# Tuning a minibinder against an SCP2 domain-containing protein

The target is an SCP2 domain-containing protein from Chloroflexota. Its binding site is built from helices, strands and loops, and is rich in methionine and phenylalanine, with some polar residues among them. Every structure and every effect on binding described here comes from computational prediction, not from laboratory measurement.

Target sequence: MPMSVAEIFNGMAGRFQADKAAGATMGILFDLSGDDGGQYYVNIAEGKLDVSQSAPAAAPSATVKMSADDFKAMSSGSLNPMMAFMTGKIKVDGDLNSVMKFQSLVGF

The starting design, a 77-residue helical minibinder: SEEERAKHRLLAMVVVKRLFNYLLPPGEENERKRREYLRSFRRVVRQMRRKLRRAIRRHGESLAPTEEEQEAEAAAA

The predicted pose of the binder on its target:
């Protein structure tokens, strides 16, 4: 039985490791098209990851656009995210400098 | 703006890599997939860094590699 998009985000939130993101703040909108799609706001702050379908007061730092089908395929491991990005299945826009600062802080 | 587009794509890939770490559930098969995806990420970053350097050279400019490009190159060796 394939997981819904909502179930995938709930699983991701439950697996989040607070100690790896302590002190980091980032907001990302996932704009998923097609069936079972929707707008999912992912926020990382104070070592926590929160997912909401209600728009937060602060605008997200970046937006990820892709189909819900491709998102599900990535979460099940059947679609390589780097190949999806290179073939245009994933589009990312926004203030990516903030994302780069976050990566520097966590050592990527 | 070809340089700006290339930098944007590199930054976008970092965002994708970070989010990917949280998509797959725990498990041996998924840990193998995580390692495979990390290798793919390193390969693509190296290719994009080469394209960016070639584009800069064609316009008569020279830029030192960024810290991230140096780390990606070292990891690929």
């Amino acid at each position: 039985m394939p997981m819904s998009v909502a179930e995938i985000f709930n699983g991701m939130a439950g697996r989040f490791q607070a100690d790896k993101a302590a002190g980091a703040t980032m907001g990302i909108l996932f704009d998923l098209s097609g069936d079972d799609g929707g707008q999912y706001y992912v926020n990382i702050a104070e070592g926590k990851l929160d997912v909401s379908q209600s728009a937060p007061a602060a605008a997200p730092s970046a937006t990820v656009k892709m189909s819900a089908d491709d998102f599900k395929a990535m979460s099940s491991g059947s679609l390589n995210p780097m190949m999806a990005f290179m073939t245009g299945k994933i589009k990312v826009d926004g203030d990516l400098n903030s994302v780069m600062k976050f990566q520097s802080l966590v050592g990527f | 703006s070809e340089e700006e587009r290339a930098k944007h794509r590199l930054l976008a890939m970092v965002v994708v890599k970070r989010l990917f770490n949280y998509l797959l559930p725990p498990g041996e098969e998924n840990e193998r997939k995580r390692r495979e995806y990390l290798r793919s990420f390193r390969r693509v970053v190296r290719q994009m860094r080469r394209k960016l350097r070639r584009a800069i050279r064609r316009h008569g400019e020279s830029l030192a590699p960024t810290e991230e490009e140096q780390e990606a190159e070292a990891a690929a060796a």

Each round makes one or more substitutions in the working design, the best binder so far. Target residues are always labelled as such; all others belong to the binder.

## Round 1: L24F

Q: Is L24F good or bad for predicted binding?

A: Bad. L24, in the loop after helix 1, only grazes target R15 and the stretch from target M74 to G77. With phenylalanine, the binder cannot be placed reliably, perhaps because the ring needs more room. Leucine stays.

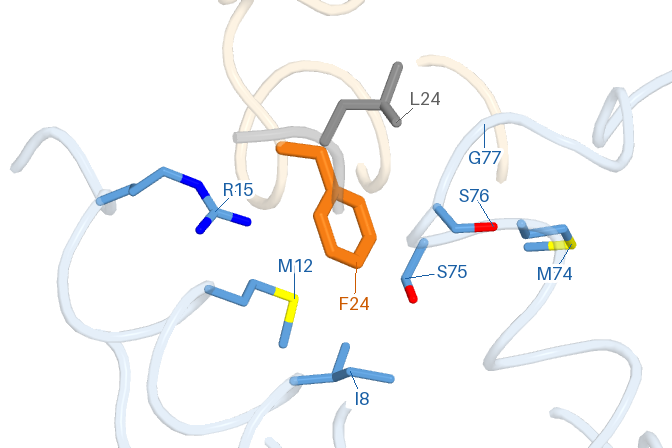
L24F laid onto the earlier design's pose, with the old side chain gray, the new one orange and target residues, including R15 and M74 to G77, blue. Dashes in these pictures mark polar contacts in a single prediction; some don't hold up in repeat predictions, and the text doesn't count them.

## Round 2: L24E

Q: Does L24E make a better or a worse binder in the model?

A: A far worse one, again without a dependable placement. Glutamate may pay for shedding water here, a cost that nearby target R15 apparently does not offset.

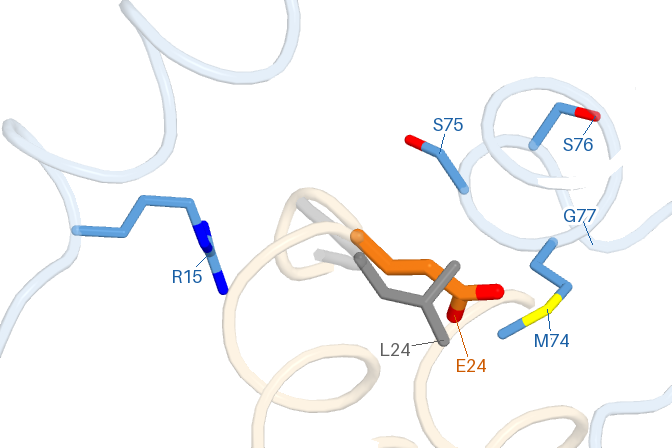
L24E with target R15 and M74 to G77.

## Round 3: R18L

Q: Would R18L help or hurt the predicted interaction?

A: Neither, really. On helix 1, arginine brushes target F108, whereas leucine rests against target F102 and F108. However, the binder shifts, gaining some contacts and losing others, including that of L11 with target M100. These changes may cancel out, and R18 stays.

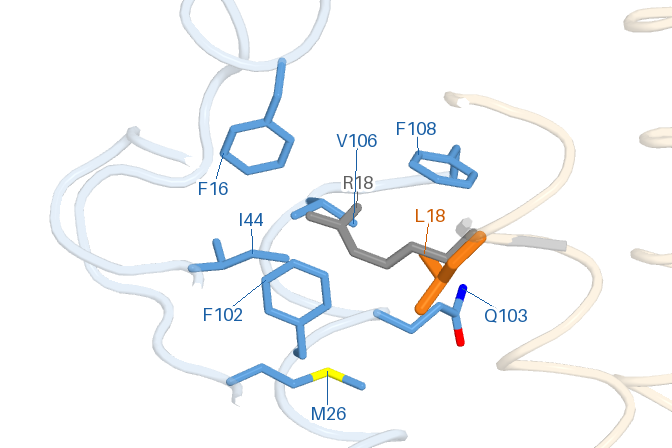
R18L with target F102, Q103 and F108.

## Round 4: L23M

Q: In the model, does L23M tighten or loosen the complex?

A: It loosens it. L23, on helix 1, nestles against target M12, F71 and S75, while its backbone hydrogen-bonds to target R15. Methionine leaves the binding arrangement uncertain and is dropped. It is also hydrophobic, so leucine's branched shape probably matters.

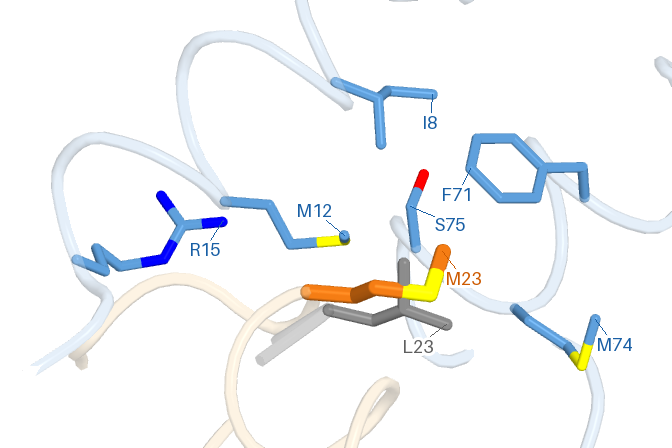
L23M with target M12, R15, F71 and S75.

## Round 5: Y37W

Q: Is the Y37W variant predicted to hold the target more tightly?

A: Seemingly yes. Tyrosine, on helix 2, lies against target N80 and P81 and hydrogen-bonds to the backbone of target G77. Tryptophan loses that bond but keeps both neighbours, which its broader ring may cover better. Elsewhere, E71 reaches target M100, and F20 replaces L19 against target F30. Y37W joins the working design.

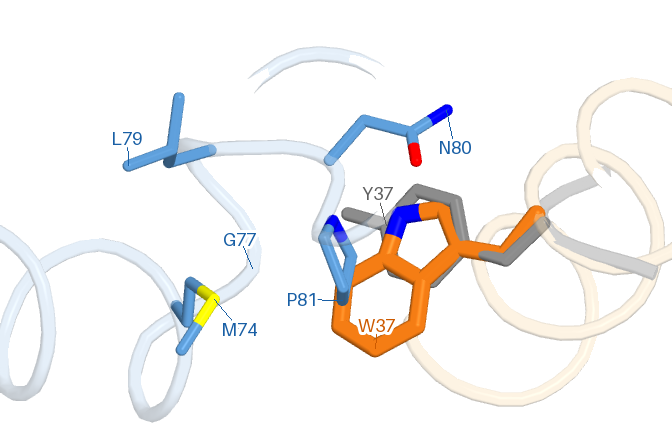
Y37W with target G77, N80 and P81.

## Round 6: L11F, M13V and K33R

Q: Do L11F, M13V and K33R together improve on the working design?

A: No, they are a predicted step backward and are set aside. On helix 1, position 11 trades target L96, N97 and M100 for target M26 and V99, while H8, V14 and V15 lose contacts nearby. V13 still meets target F85, and R33 on helix 2 keeps the hydrogen bond to target G77. Suspicion falls on the bulky F11, but no variant isolates it.

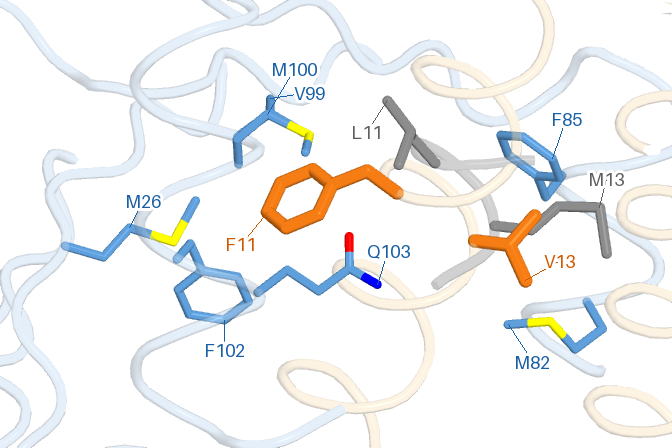
L11F and M13V with target M26, F85, V99 and M100.

## Round 7: H8M

Q: Good or bad for modelled binding: H8M?

A: Bad, so H8 stays. This helix 1 histidine sits against target D93 and L96; methionine touches target G94 and L96 instead, and contacts along the helix rearrange. A polar ring plausibly suits the aspartate better than a greasy chain does.

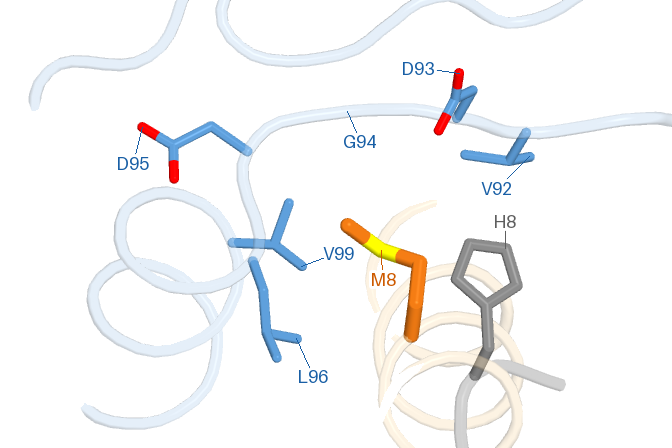
H8M with target D93, G94 and L96.

## Round 8: V16S

Q: Should we expect a better or a worse binder from V16S?

A: A far worse one. V16, in helix 1, presses against target M82 and I90, and with serine the model finds no convincing fit. A small polar group is probably a poor partner for these oily side chains. Valine stays.

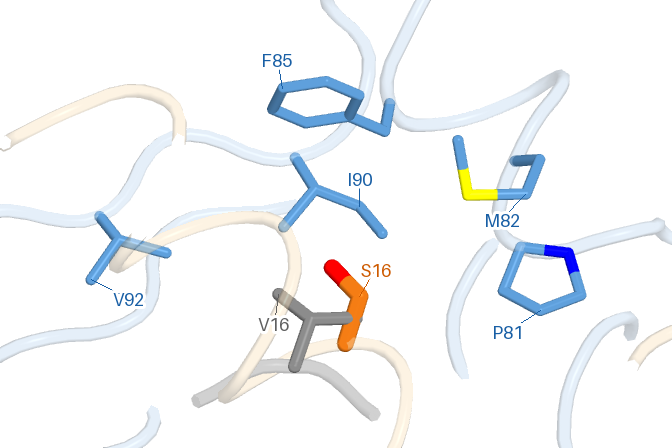
V16S with target M82, F85 and I90.

## Round 9: M48E

Q: Would M48E help or hurt the computed interaction?

A: Help, and greatly, so it is carried forward. M48 on helix 2 has no lasting contact with the target, and glutamate only skims target M86. Elsewhere, hydrogen bonds appear from the V15 backbone to target Q103 and from Y22 to the backbone of target F16, while L19 regains target F30. Other contacts are lost, and those at position 48 do not explain so large a gain.

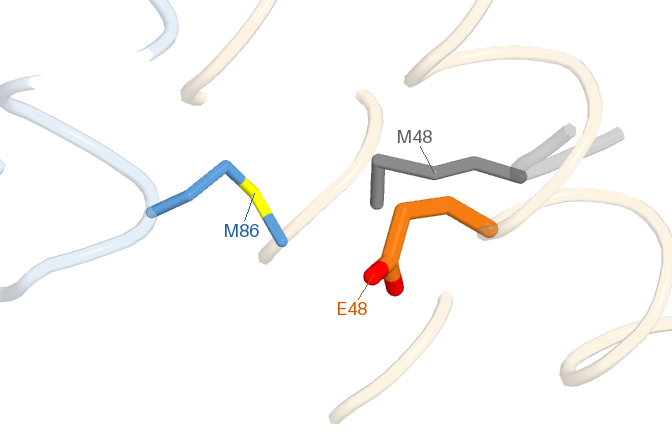
M48E with target M86.

## Round 10: L11K, M13A and F20G

Q: Do L11K, M13A and F20G tighten or loosen the modelled complex?

A: They tighten it, and all three helix 1 substitutions enter the working design. K11 loses target N97 but keeps target L96 and M100, presumably through its hydrocarbon stem. A13 keeps target F85 and releases target M82. F20 lies against target M66, F71, M74 and P81, whereas glycine hardly reaches target M74 and P81.

Meanwhile, V16 gains target F85 and L19 gains target V64. Less bulk may let the helix settle better, though the credit belongs to the set.

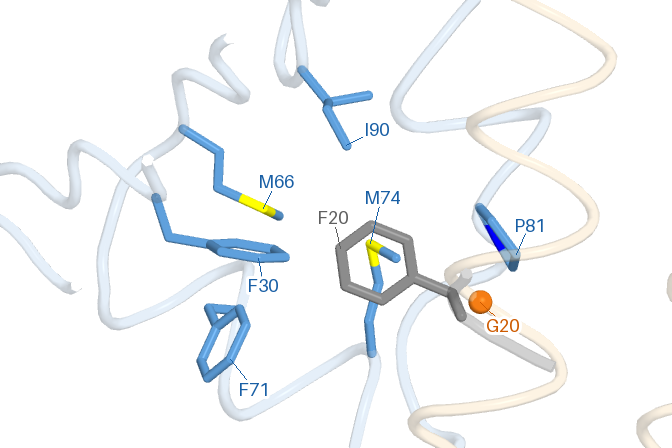
F20G with target M66, F71, M74 and P81.

## Round 11: L23Q

Q: Does the L23Q variant hold on more tightly?

A: Seemingly not; its predicted grip loosens sharply, and no trustworthy placement emerges. L23 now sits among target M12, F71, M74 and S75. In this largely nonpolar pocket, glutamine's amide would probably lack hydrogen-bond partners.

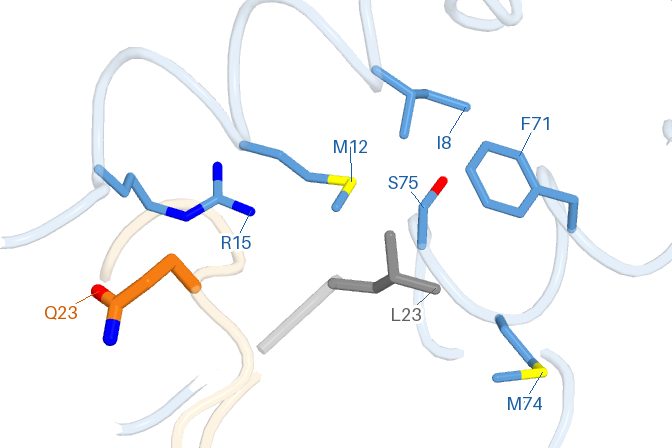
L23Q laid onto the earlier design's pose, with target M12, F71, M74 and S75.

## Round 12: L23Y

Q: Is L23Y an improvement over the working design?

A: No, it is a step backward in the model. Tyrosine keeps target M12 and F71 and the backbone bond to target R15, but exchanges target M74 and S75 for target F30. L19 also loses target V64. The pocket seems to fit leucine better than a large ring, and L23 stays.

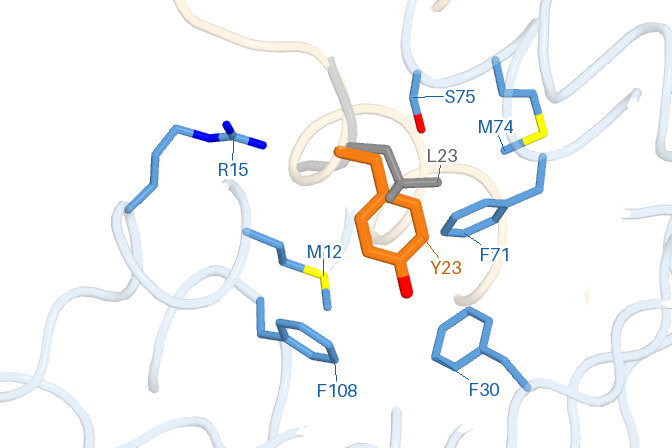
L23Y with target M12, F30 and F71.

## Round 13: Q47F

Q: Is Q47F good or bad for predicted binding?

A: Neither. On helix 2, phenylalanine turns a glancing touch on target M86 into fuller contact. Pairing these hydrophobic groups brings no evident benefit, so Q47 stays.

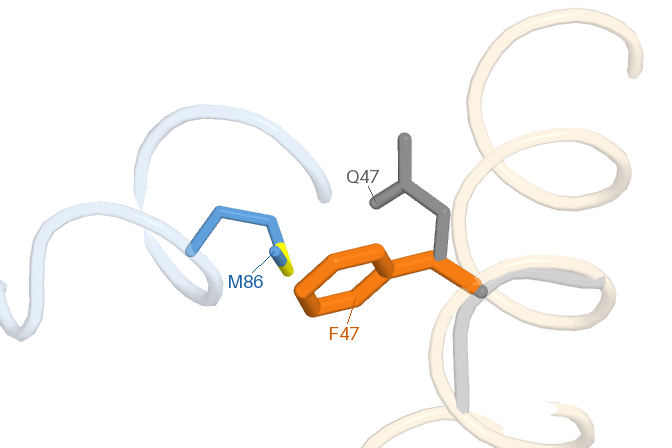
Q47F with target M86.

## Round 14: K17W, S40L and E48F

Q: Do K17W, S40L and E48F make a better or a worse binder?

A: Neither; predicted binding stays comparable, and none is kept. W17 on helix 1 leans more fully on target M82, and F48 on helix 2 engages target F85 and M86. L40, also on helix 2, keeps target M82 and adds target M83, but gives up serine's hydrogen bond to target N80. H8 loses its bond to target V92 too. Added packing may simply balance the lost hydrogen bonds.

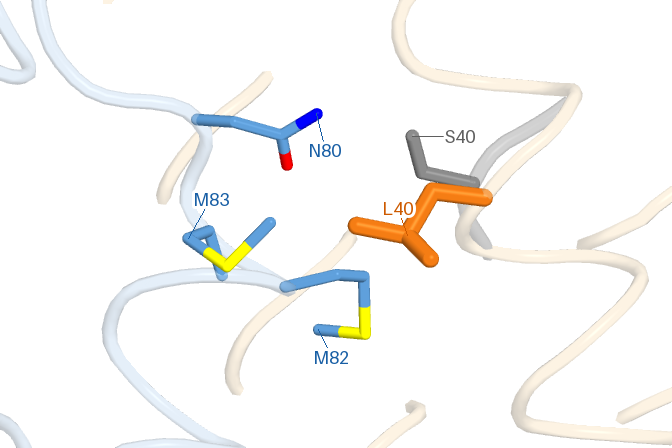
S40L with target N80, M82 and M83.

## Round 15: G20D

Q: Would G20D help or hurt the modelled interaction?

A: Hurt, so glycine stays. Aspartate loses even the faint contact with target M74 and P81. L19 leaves target V64, and Y22 loses its hydrogen bonds to the backbone of target M12 and F16. A charge near this nonpolar surface may unsettle the helix.

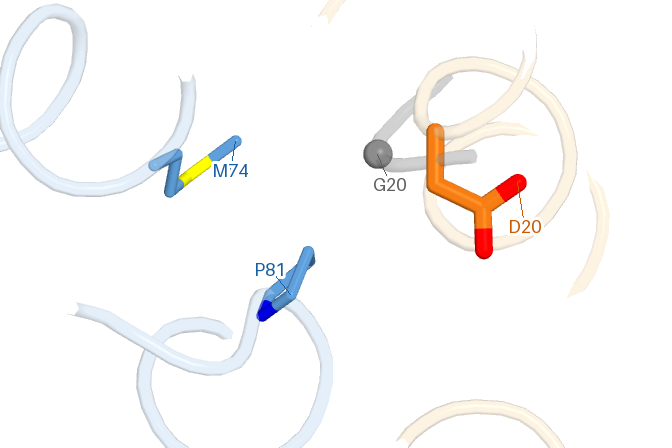
G20D with target M74 and P81.

## Round 16: E71S

Q: Does E71S tighten or loosen the computed complex?

A: Neither; it fares about the same. E71 on helix 3 rests on target M100, which the shorter serine scarcely reaches. That contact appears to contribute little, and the working design is unchanged.

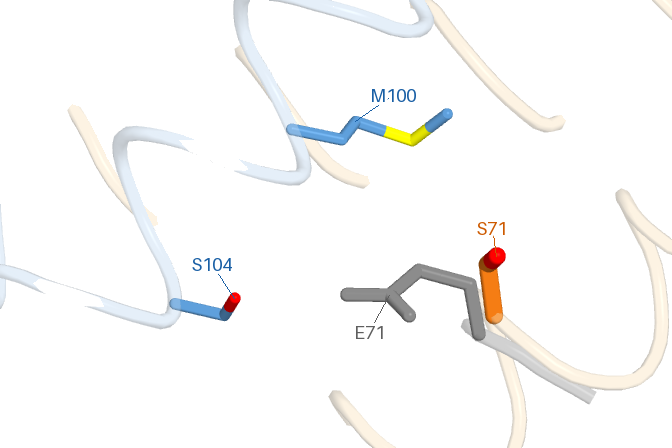
E71S with target M100 and S104.

## What this target wants from a binder

The best design overall comes from round 10 and carries L11K, M13A, F20G, Y37W and M48E. Its predicted binding is far better than that of the start, and its interface is modelled with confidence.

Final sequence: SEEERAKHRLKAAVVVKRLGNYLLPPGEENERKRREWLRSFRRVVRQERRKLRRAIRRHGESLAPTEEEQEAEAAAA

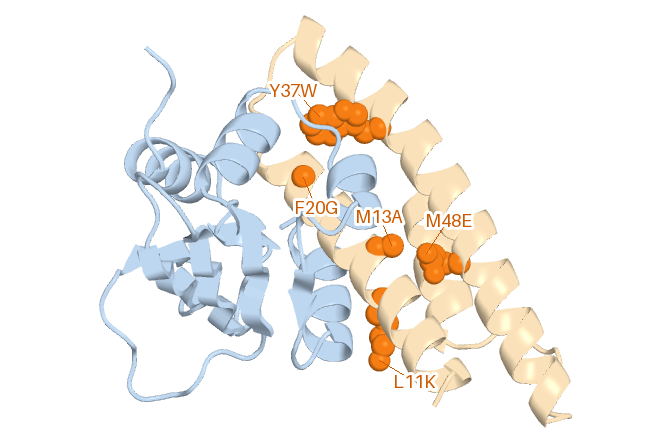
The whole final complex, with the target pale blue, the binder pale orange and side chains that differ from the start as orange spheres.

The predictions favor a first helix that presents branched, nonpolar side chains: V16 against target P81, M82, F85, I90 and V92, L19 against target F30 and V64, and L23 against target M12, F71 and M74. Hydrogen bonds flank this core, from H8 to target V92 and D93, and from Y22 to the backbone of target M12 and F16. Small residues at 13 and 20 with lysine at 11 are favored as a group.

On helix 2, the predictions prefer tryptophan to tyrosine at 37, over target N80 and P81. They also prefer glutamate to methionine at 48, although a combination containing F48 does about as well, so the charge may not be essential.

They argue against polar replacements at 16 and 23, methionine or tyrosine at 23, phenylalanine or glutamate at 24, aspartate at 20 and methionine at 8. Extra hydrophobic bulk facing target M82 and M86, as tried here, brings no predicted gain.